# Minibinder variants against ribosomal protein bL9

The target is large ribosomal subunit protein bL9.

Target sequence: MKIILIQEVDNVGRRGQIVNVSDGYARNYLIPRKLAMPASAANLKYVETQKLNWAKQEAKLKDEAEVLAKALGDVRIAVTKKVGEGDSLYGSVTTMEIADGLSHRGFSIELRKIRLEHPIKTLGEYTIPIKLHAEVTAHIKLLVQREGEAEAPAEA

Starting binder sequence: SEAERERLIRDTARGIAEAREHIADAEEFLRRAESPEIRAELERQLAKEREILRDYQAMMRALLS

Predicted complex (target, then binder):
Amino acid sequence: MKIILIQEVDNVGRRGQIVNVSDGYARNYLIPRKLAMPASAANLKYVETQKLNWAKQEAKLKDEAEVLAKALGDVRIAVTKKVGEGDSLYGSVTTMEIADGLSHRGFSIELRKIRLEHPIKTLGEYTIPIKLHAEVTAHIKLLVQREGEAEAPAEA
Amino acid sequence: SEAERERLIRDTARGIAEAREHIADAEEFLRRAESPEIRAELERQLAKEREILRDYQAMMRALLS
């Protein structure tokens, strides 16, 4: 079935894109949820009338993402973990731990936007990508430190 | 396009697994949270991830029908 996406759908396409999908997928998921419409001549005409409005909305979302990315660019968070032999963690640093650290800094970031391909299993400093928009990615610094290492030396 | 359908099924399955992992992590943090503000944020994250899971599950059912 040929459909027009009226919202972005992960792994399927972007708003306004015409895609061909199975009839069941279109009829039982995309259309009932108002994510797509059939690619009829009338619906294609409707989509054309919406293009300016959708472009304006997308520009606003991108601008908001760029502002947030700029604010995040200076962000450094730290997590303290128990370690085993050497610099290896007994556990790992997960997406939720990064989101929690960001929340303490005043940033509420959805877990799926934090692009951590593998749990972090060693001490160190990491650069964590945060995908805020299809065209906007922020990077934050994460310090994974040993429990108890935060003691500052006494000053003279 | 059968290859595309198979790719969508694999990607949707990955999304389900990821959402379940995020839910489990959020639930563990919620058990340890002491501050009302932290609990409220964790509950928002958890509700969002549960919604995402339901959406992926519905998408999977449609892809397999």
């Amino acid at each position: 079935m040929k459909i027009i996406l009226i919202q972005e759908v992960d792994n399927v396409g972007r708003r306004g894109q015409i895609v061909n999908v199975s009839d069941g997928y279109a009829r039982n998921y995309l259309i009932p949820r108002k994510l797509a419409m059939p690619a009829s001549a009338a619906n294609l005409k409707y989509v054309e009338t919406q293009k300016l409005n959708w472009a304006k909305q997308e520009a606003k979302l991108k601008d908001e993402a760029e502002v947030l990315a700029k604010a995040l660019g200076d962000v450094r968070i730290a997590v303290t973990k128990k370690v085993g032999e050497g610099d290896s963690l007994y556990g790992s640093v997960t997406t939720m731990e990064i989101a929690d650290g960001l929340s303490h800094r005043g940033f509420s970031i959805e877990l799926r936007k934090i692009r951590l391909e593998h749990p972090i299993k060693t001490l160190g400093e990491y650069t964590i990508p945060i995908k805020l928009h299809a065209e906007v990615t922020a990077h934050i610094k994460l310090l994974v430190q040993r429990e108890g290492e935060a003691e500052a030396p006494a000053e003279a | 396009s059968e290859a595309e359908r198979e790719r969508l099924i694999r990607d949707t399955a990955r999304g389900i697994a990821e959402a379940r992992e995020h839910i489990a992590d959020a639930e563990e943090f919620l058990r340890r949270a002491e501050s009302p503000e932290i609990r409220a944020e964790l509950e928002r994250q958890l509700a969002k991830e549960r919604e995402i899971l339901r959406d992926y599950q519905a998408m999977m059912r449609a892809l397999l029908s």

All structures here are predicted, and each outcome is calculated from the modelled interface rather than measured.

## 1. Mutant L8Q

L8Q is favored by the calculation over the starting design and becomes the parent. On the binder's first helix, Leu8 rests against target Asn11, whereas Gln8 only grazes target Asn11, Val12 and Tyr25. An amide may suit this partly polar spot, but such light contacts do not explain the gain.

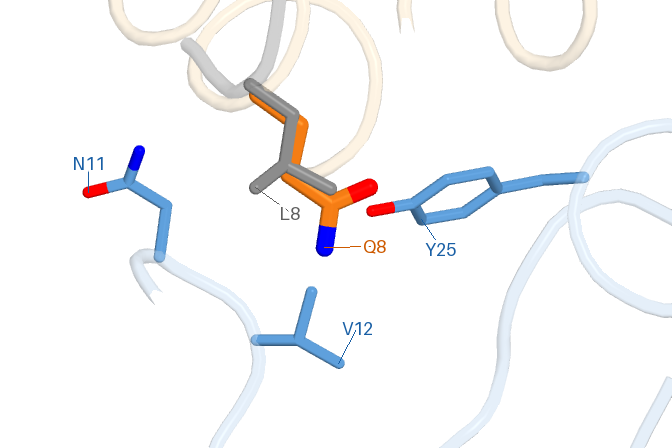
L8Q beside target Asn11, Val12 and Tyr25, with the old side chain gray, the new one orange and target residues blue. Only one of the repeated predictions is pictured each time, with dashes for its possible hydrogen bonds; the text counts only contacts that most of the models share.

## 2. Mutant E41Y

The calculation disfavors E41Y, so the parent stays. Glu41, on the binder's second helix, hydrogen-bonds to target Ser108. Tyr41 gives up that bond to lie against target Met96, Ala99 and Ser103 and bond to the backbone of Ala99. In this parent, the broader contact apparently does not repay the loss of the glutamate.

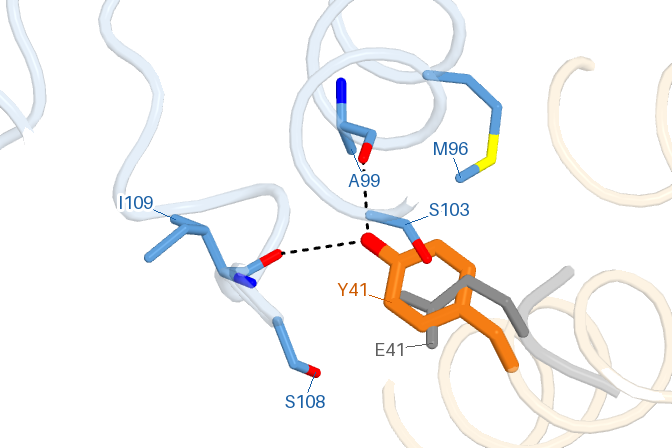
E41Y with target Met96, Ala99, Ser103, Ser108 and Ile109.

## 3. Mutant I38F+E41S+I52Q

I38F+E41S+I52Q is disfavored and is not kept. In the parent's second helix, Ile38 leans on target His104, Glu41 bonds to target Ser108, and Ile52 brushes target Arg112. The mutant cannot be placed reliably on the target, so its contacts are unknown and no single edit can be blamed.

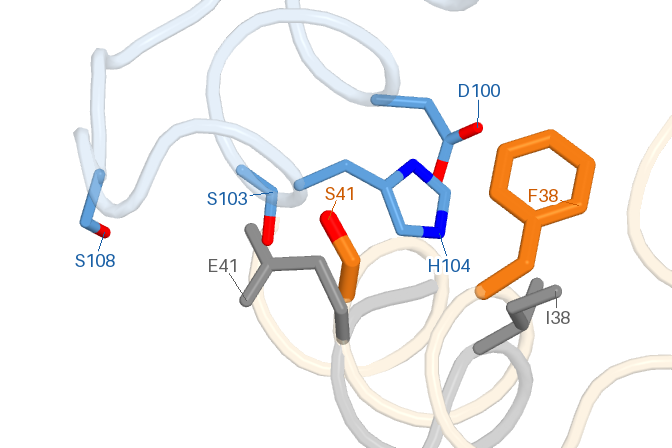
I38F and E41S with target Asp100, Ser103, His104 and Ser108.

## 4. Mutant D25E+E49R

D25E+E49R is strongly disfavored, leaving the parent unchanged. Binder Asp25, on the first helix, hydrogen-bonds to target Thr94 and touches target Met96, while binder Glu49, on the second, meets target Leu111. The mutant's position is uncertain. A longer acid may fit poorly at 25, or an arginine at 49 may be unwelcome in the region of target Arg112, but the two effects cannot be separated.

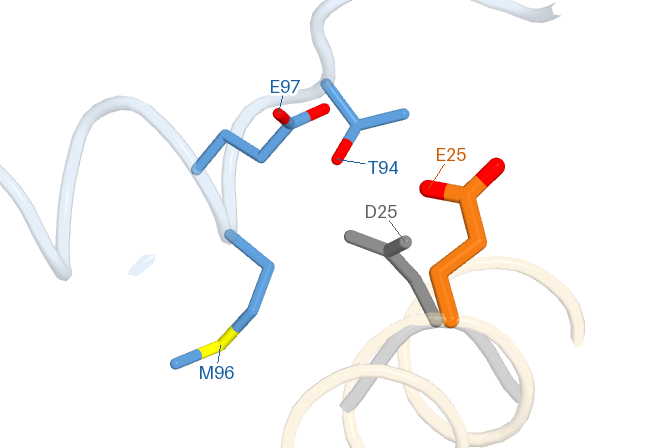
D25E, with the mutant overlaid on the parent's pose, beside target Thr94, Met96 and Glu97.

## 5. Mutant I38R

I38R is neither favored nor disfavored, and the parent is retained. Binder residue 38 trades its contact with target His104 for a salt bridge to target Asp100. Its neighbors adjust: binder Glu41 switches its hydrogen bond from target Ser108 to Ser103, and binder Lys48 reaches target Glu110. Meanwhile, binder Leu42 loses target Met96, and binder Gln45 loses its bond to the backbone of target Ile109. The gains and losses plausibly cancel.

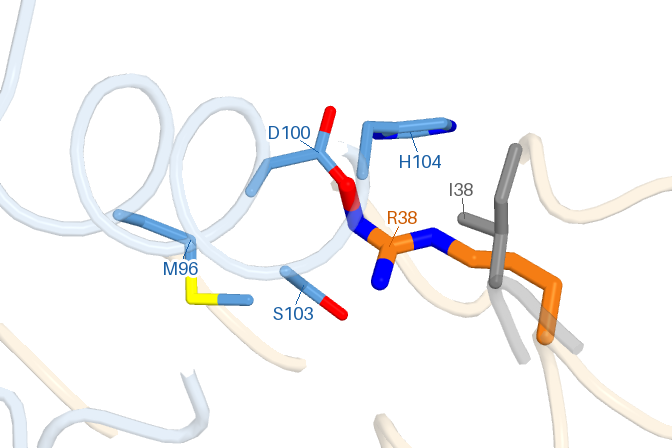
I38R with target Met96, Asp100, Ser103 and His104.

## 6. Mutant Q8L+I38R+E41Y

The calculation strongly favors Q8L+I38R+E41Y, and all three edits pass into the new parent. The restored Leu8 again sits against target Asn11. Arg38 keeps the isoleucine's contact with target His104 while adding a salt bridge to target Asp100 and a hydrogen bond to target Ser103. Tyr41 replaces the bond to target Ser108 with one to the backbone of target Ala99, and lies against Ser103. Elsewhere, binder His22 loses a bond to target Thr95, and binder Gln45 loses contact with target Leu111.

Neither I38R nor E41Y helps alone, and leucine at 8 is the poorer choice in mutant 1. Arg38 and Tyr41, about a helical turn apart, may settle onto the same target helix together, although the pair is never tested apart from Q8L.

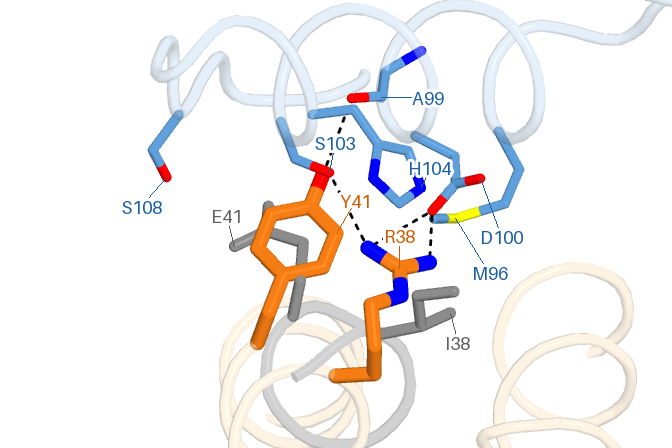
E41Y and I38R with target Met96, Ala99, Asp100, Ser103, His104 and Ser108.

## 7. Mutant Q45S

Q45S is disfavored and dropped. Gln45 reaches from the binder's second helix to hydrogen-bond with the backbone of target Ile109, but Ser45 only skims target Met96 and Leu111. Serine is probably too small to fill this space, and a new contact between binder Leu8 and target Val12 does not compensate.

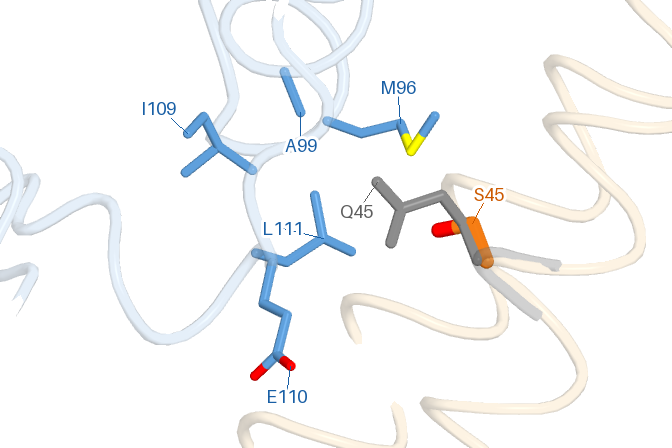
Q45S with target Met96, Ala99, Ile109, Glu110 and Leu111.

## 8. Mutant D25F+K48M+E49A

D25F+K48M+E49A is disfavored by a wide margin, so the parent stands. The parent's Asp25 contacts target Thr94 and Met96, its Lys48 just reaches target Glu110, and its Glu49 lies against target Leu111. No dependable pose emerges for the mutant. As in mutant 4, both acids are replaced, which suggests that at least one matters without showing which.

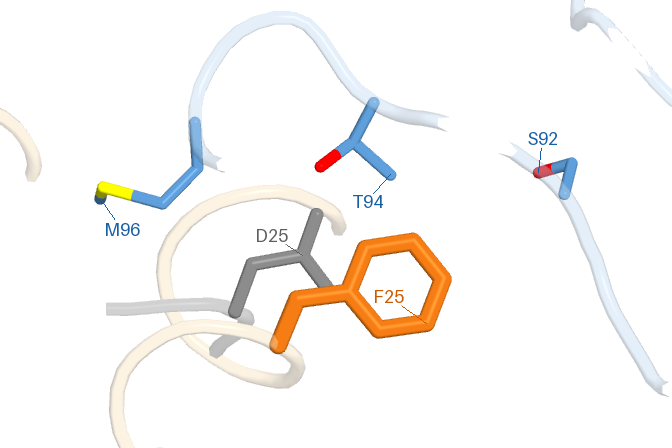
D25F with target Ser92, Thr94 and Met96.

## 9. Mutant A26I+Y41R+A58R

The calculation disfavors A26I+Y41R+A58R, and none of the edits is kept. On the first helix, Ile26 meets target Met96 and Leu111, where alanine hardly reaches Met96. Arg41 bonds to target Ser103 but lacks the tyrosine's bond to the backbone of target Ala99. Binder Arg38 loses its own bond to Ser103, and binder Gln45 swaps its bond to target Ile109 for contact with Met96.

Further along the second helix, Arg58 keeps the alanine's contact with target Tyr29 but brings a positive charge close to target Arg33. Either this repulsion or the lost bonds could outweigh the added packing.

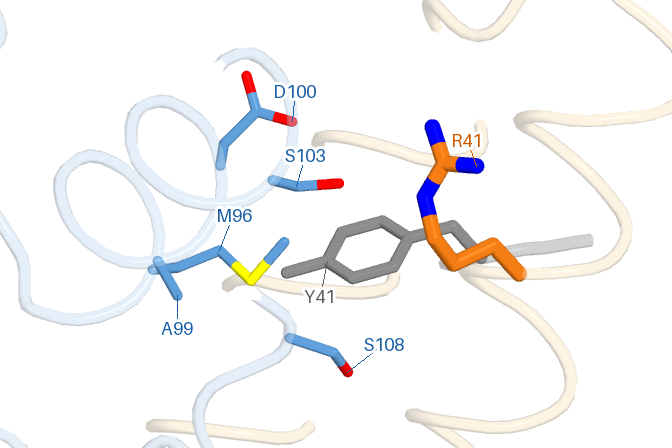
Y41R with target Met96, Ala99, Asp100, Ser103 and Ser108.

## 10. Mutant A62K

A62K is disfavored, and alanine stays. Near the end of the binder's second helix, Ala62 nestles among target Tyr25, Asn28 and Tyr29, and Lys62 retains only the last two. Hydrogen bonds also disappear between binder Arg7 and the backbone of target Asn11, and between binder Ser65 and target Asn28. The long side chain may keep this end of the binder from seating closely.

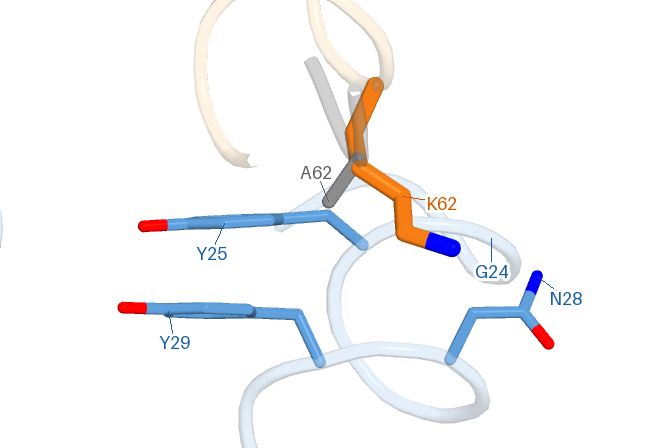
A62K with target Gly24, Tyr25, Asn28 and Tyr29.

## 11. Mutant H22I

H22I is heavily disfavored and is not carried forward. Both histidine and isoleucine at this first-helix position lie against target Leu111, so the contacts do not account for the drop. The histidine's flat shape or its polarity may matter.

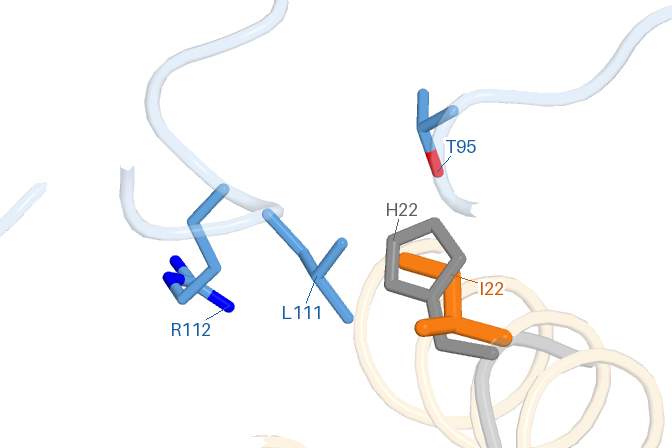
H22I with target Thr95, Leu111 and Arg112.

## 12. Mutant L42Y

The calculation favors L42Y, which joins the parent. Leu42, on the second helix, makes only glancing contact with target Met96. Tyr42 lies against target Met96 and Asp100 and hydrogen-bonds to the latter. Tyrosine seems well matched here, offering a ring to the methionine and a hydroxyl to the acid. Binder Asp55 also gains a bond to target Tyr29, while binder Gln45 loses its bond to the backbone of target Ile109.

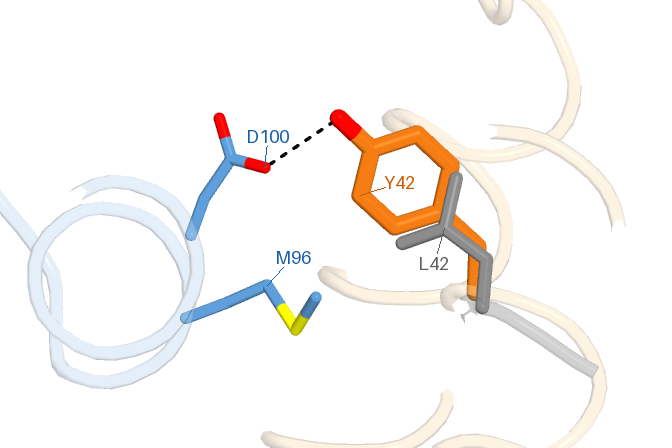
L42Y with target Met96 and Asp100.

## 13. Mutant F29Y

The calculation is indifferent to F29Y, so the parent keeps Phe29. From the binder's first helix, either ring covers target Met96, Glu97 and Asp100. The added hydroxyl finds no bonding partner on the target, which suggests that the ring does the work.

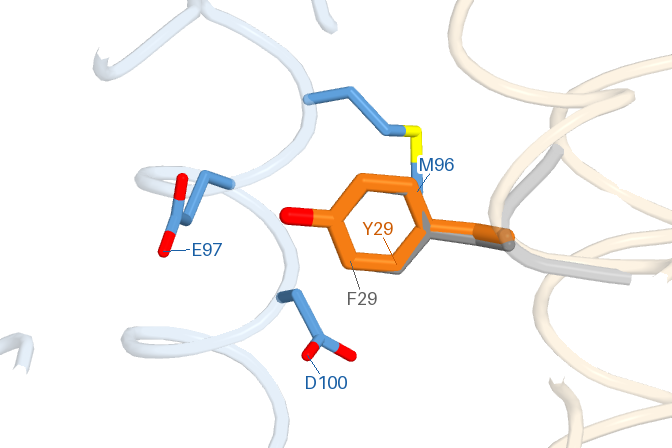
F29Y with target Met96, Glu97 and Asp100.

## 14. Mutant Q45V+M59Q

Q45V+M59Q is favored and becomes the parent. Binder Gln45, no longer bonded to the target backbone, touches target Met96, whereas Val45 presents a nonpolar surface to both Met96 and target Leu111. Further along the second helix, Gln59 preserves the methionine's contacts with target Tyr25 and Tyr29 and adds a hydrogen bond to Tyr25. Either edit or both could supply the gain, which comes even though binder Lys48 now lies near the like charge of target Arg112.

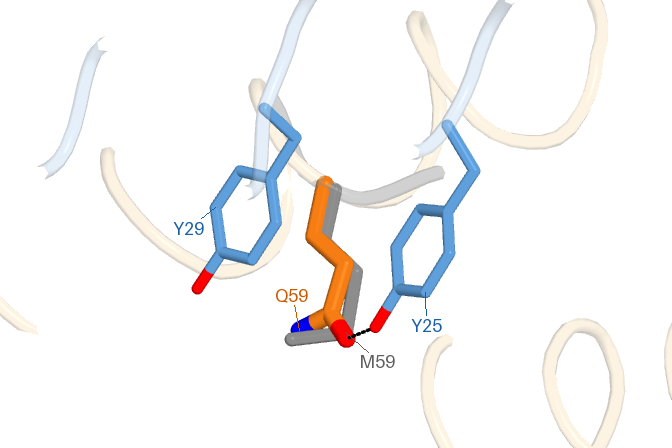
M59Q with target Tyr25 and Tyr29.

## 15. Mutant F29N

F29N is strongly disfavored and discarded. Binder Phe29 spans target Met96, Glu97 and Asp100, while Asn29 scarcely reaches Met96. Binder Lys48 is no longer close to target Arg112, but any relief is insufficient. Taken with the neutral F29Y, this points to a need for a broad, probably aromatic side chain here.

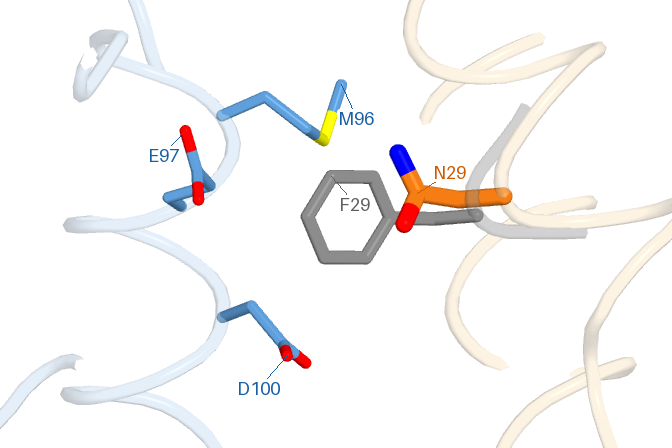
F29N with target Met96, Glu97 and Asp100.

## 16. Mutant D25Q

D25Q comes out about level with the parent and is not adopted. Binder Asp25 touches target Met96, and Gln25 adds contact with target Thr94 and a hydrogen bond to the backbone of Met96, with no clear benefit. The negative charge at 25 thus appears dispensable in this parent, so its loss alone may not explain mutant 8.

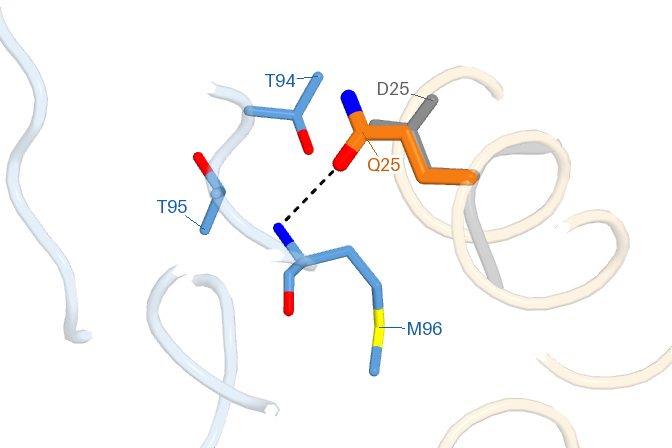
D25Q with target Thr94, Thr95 and Met96.

## The best design

Mutant 14 is the best overall, and the calculation strongly favors it over the start. It differs from the starting binder by I38R+E41Y+Y42-forming edit L42Y, together with Q45V+M59Q, all on the second helix.

Final binder sequence: SEAERERLIRDTARGIAEAREHIADAEEFLRRAESPERRAYYERVLAKEREILRDYQAQMRALLS

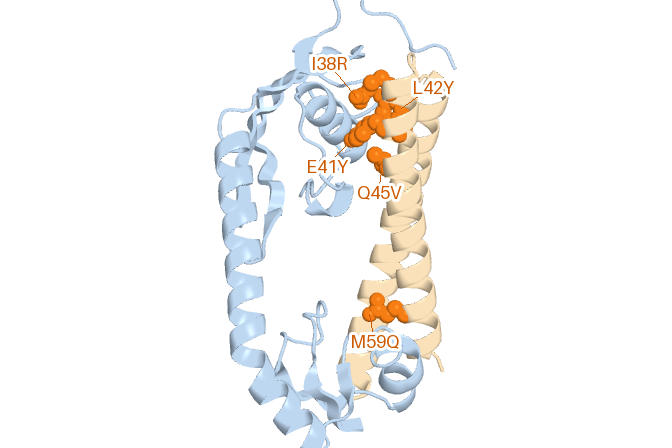
The final complex, with the target pale blue, the binder pale orange and the side chains that differ from the start as orange spheres.

## What this target wants from a binder

The predictions favor a binder that covers two patches. At the first, target Met96 is surrounded by an aromatic ring at binder position 29, a tyrosine at 42 that also bonds to target Asp100, and a compact nonpolar residue at 45 that reaches target Leu111. Binder Arg38 and Tyr41 engage target Ala99, Asp100, Ser103 and His104, and are favored in combination though not singly. Binder His22 is best retained against Leu111, and keeping binder Glu49 is prudent, although it is never edited alone.

At the second patch, target Tyr25 and Tyr29 take a small residue at binder position 62 and accept a hydrogen-bonding glutamine at 59. Binder Asp55 pairs with target Arg33, while binder Arg7, Leu8 and Asp11 meet the target loop at Asn11.

The predictions argue against a small polar residue at binder position 29 or 45, isoleucine at 22 and lysine at 62. With less certainty, they also discourage changing binder Asp25 and Glu49 together or placing a positive charge beside target Arg33.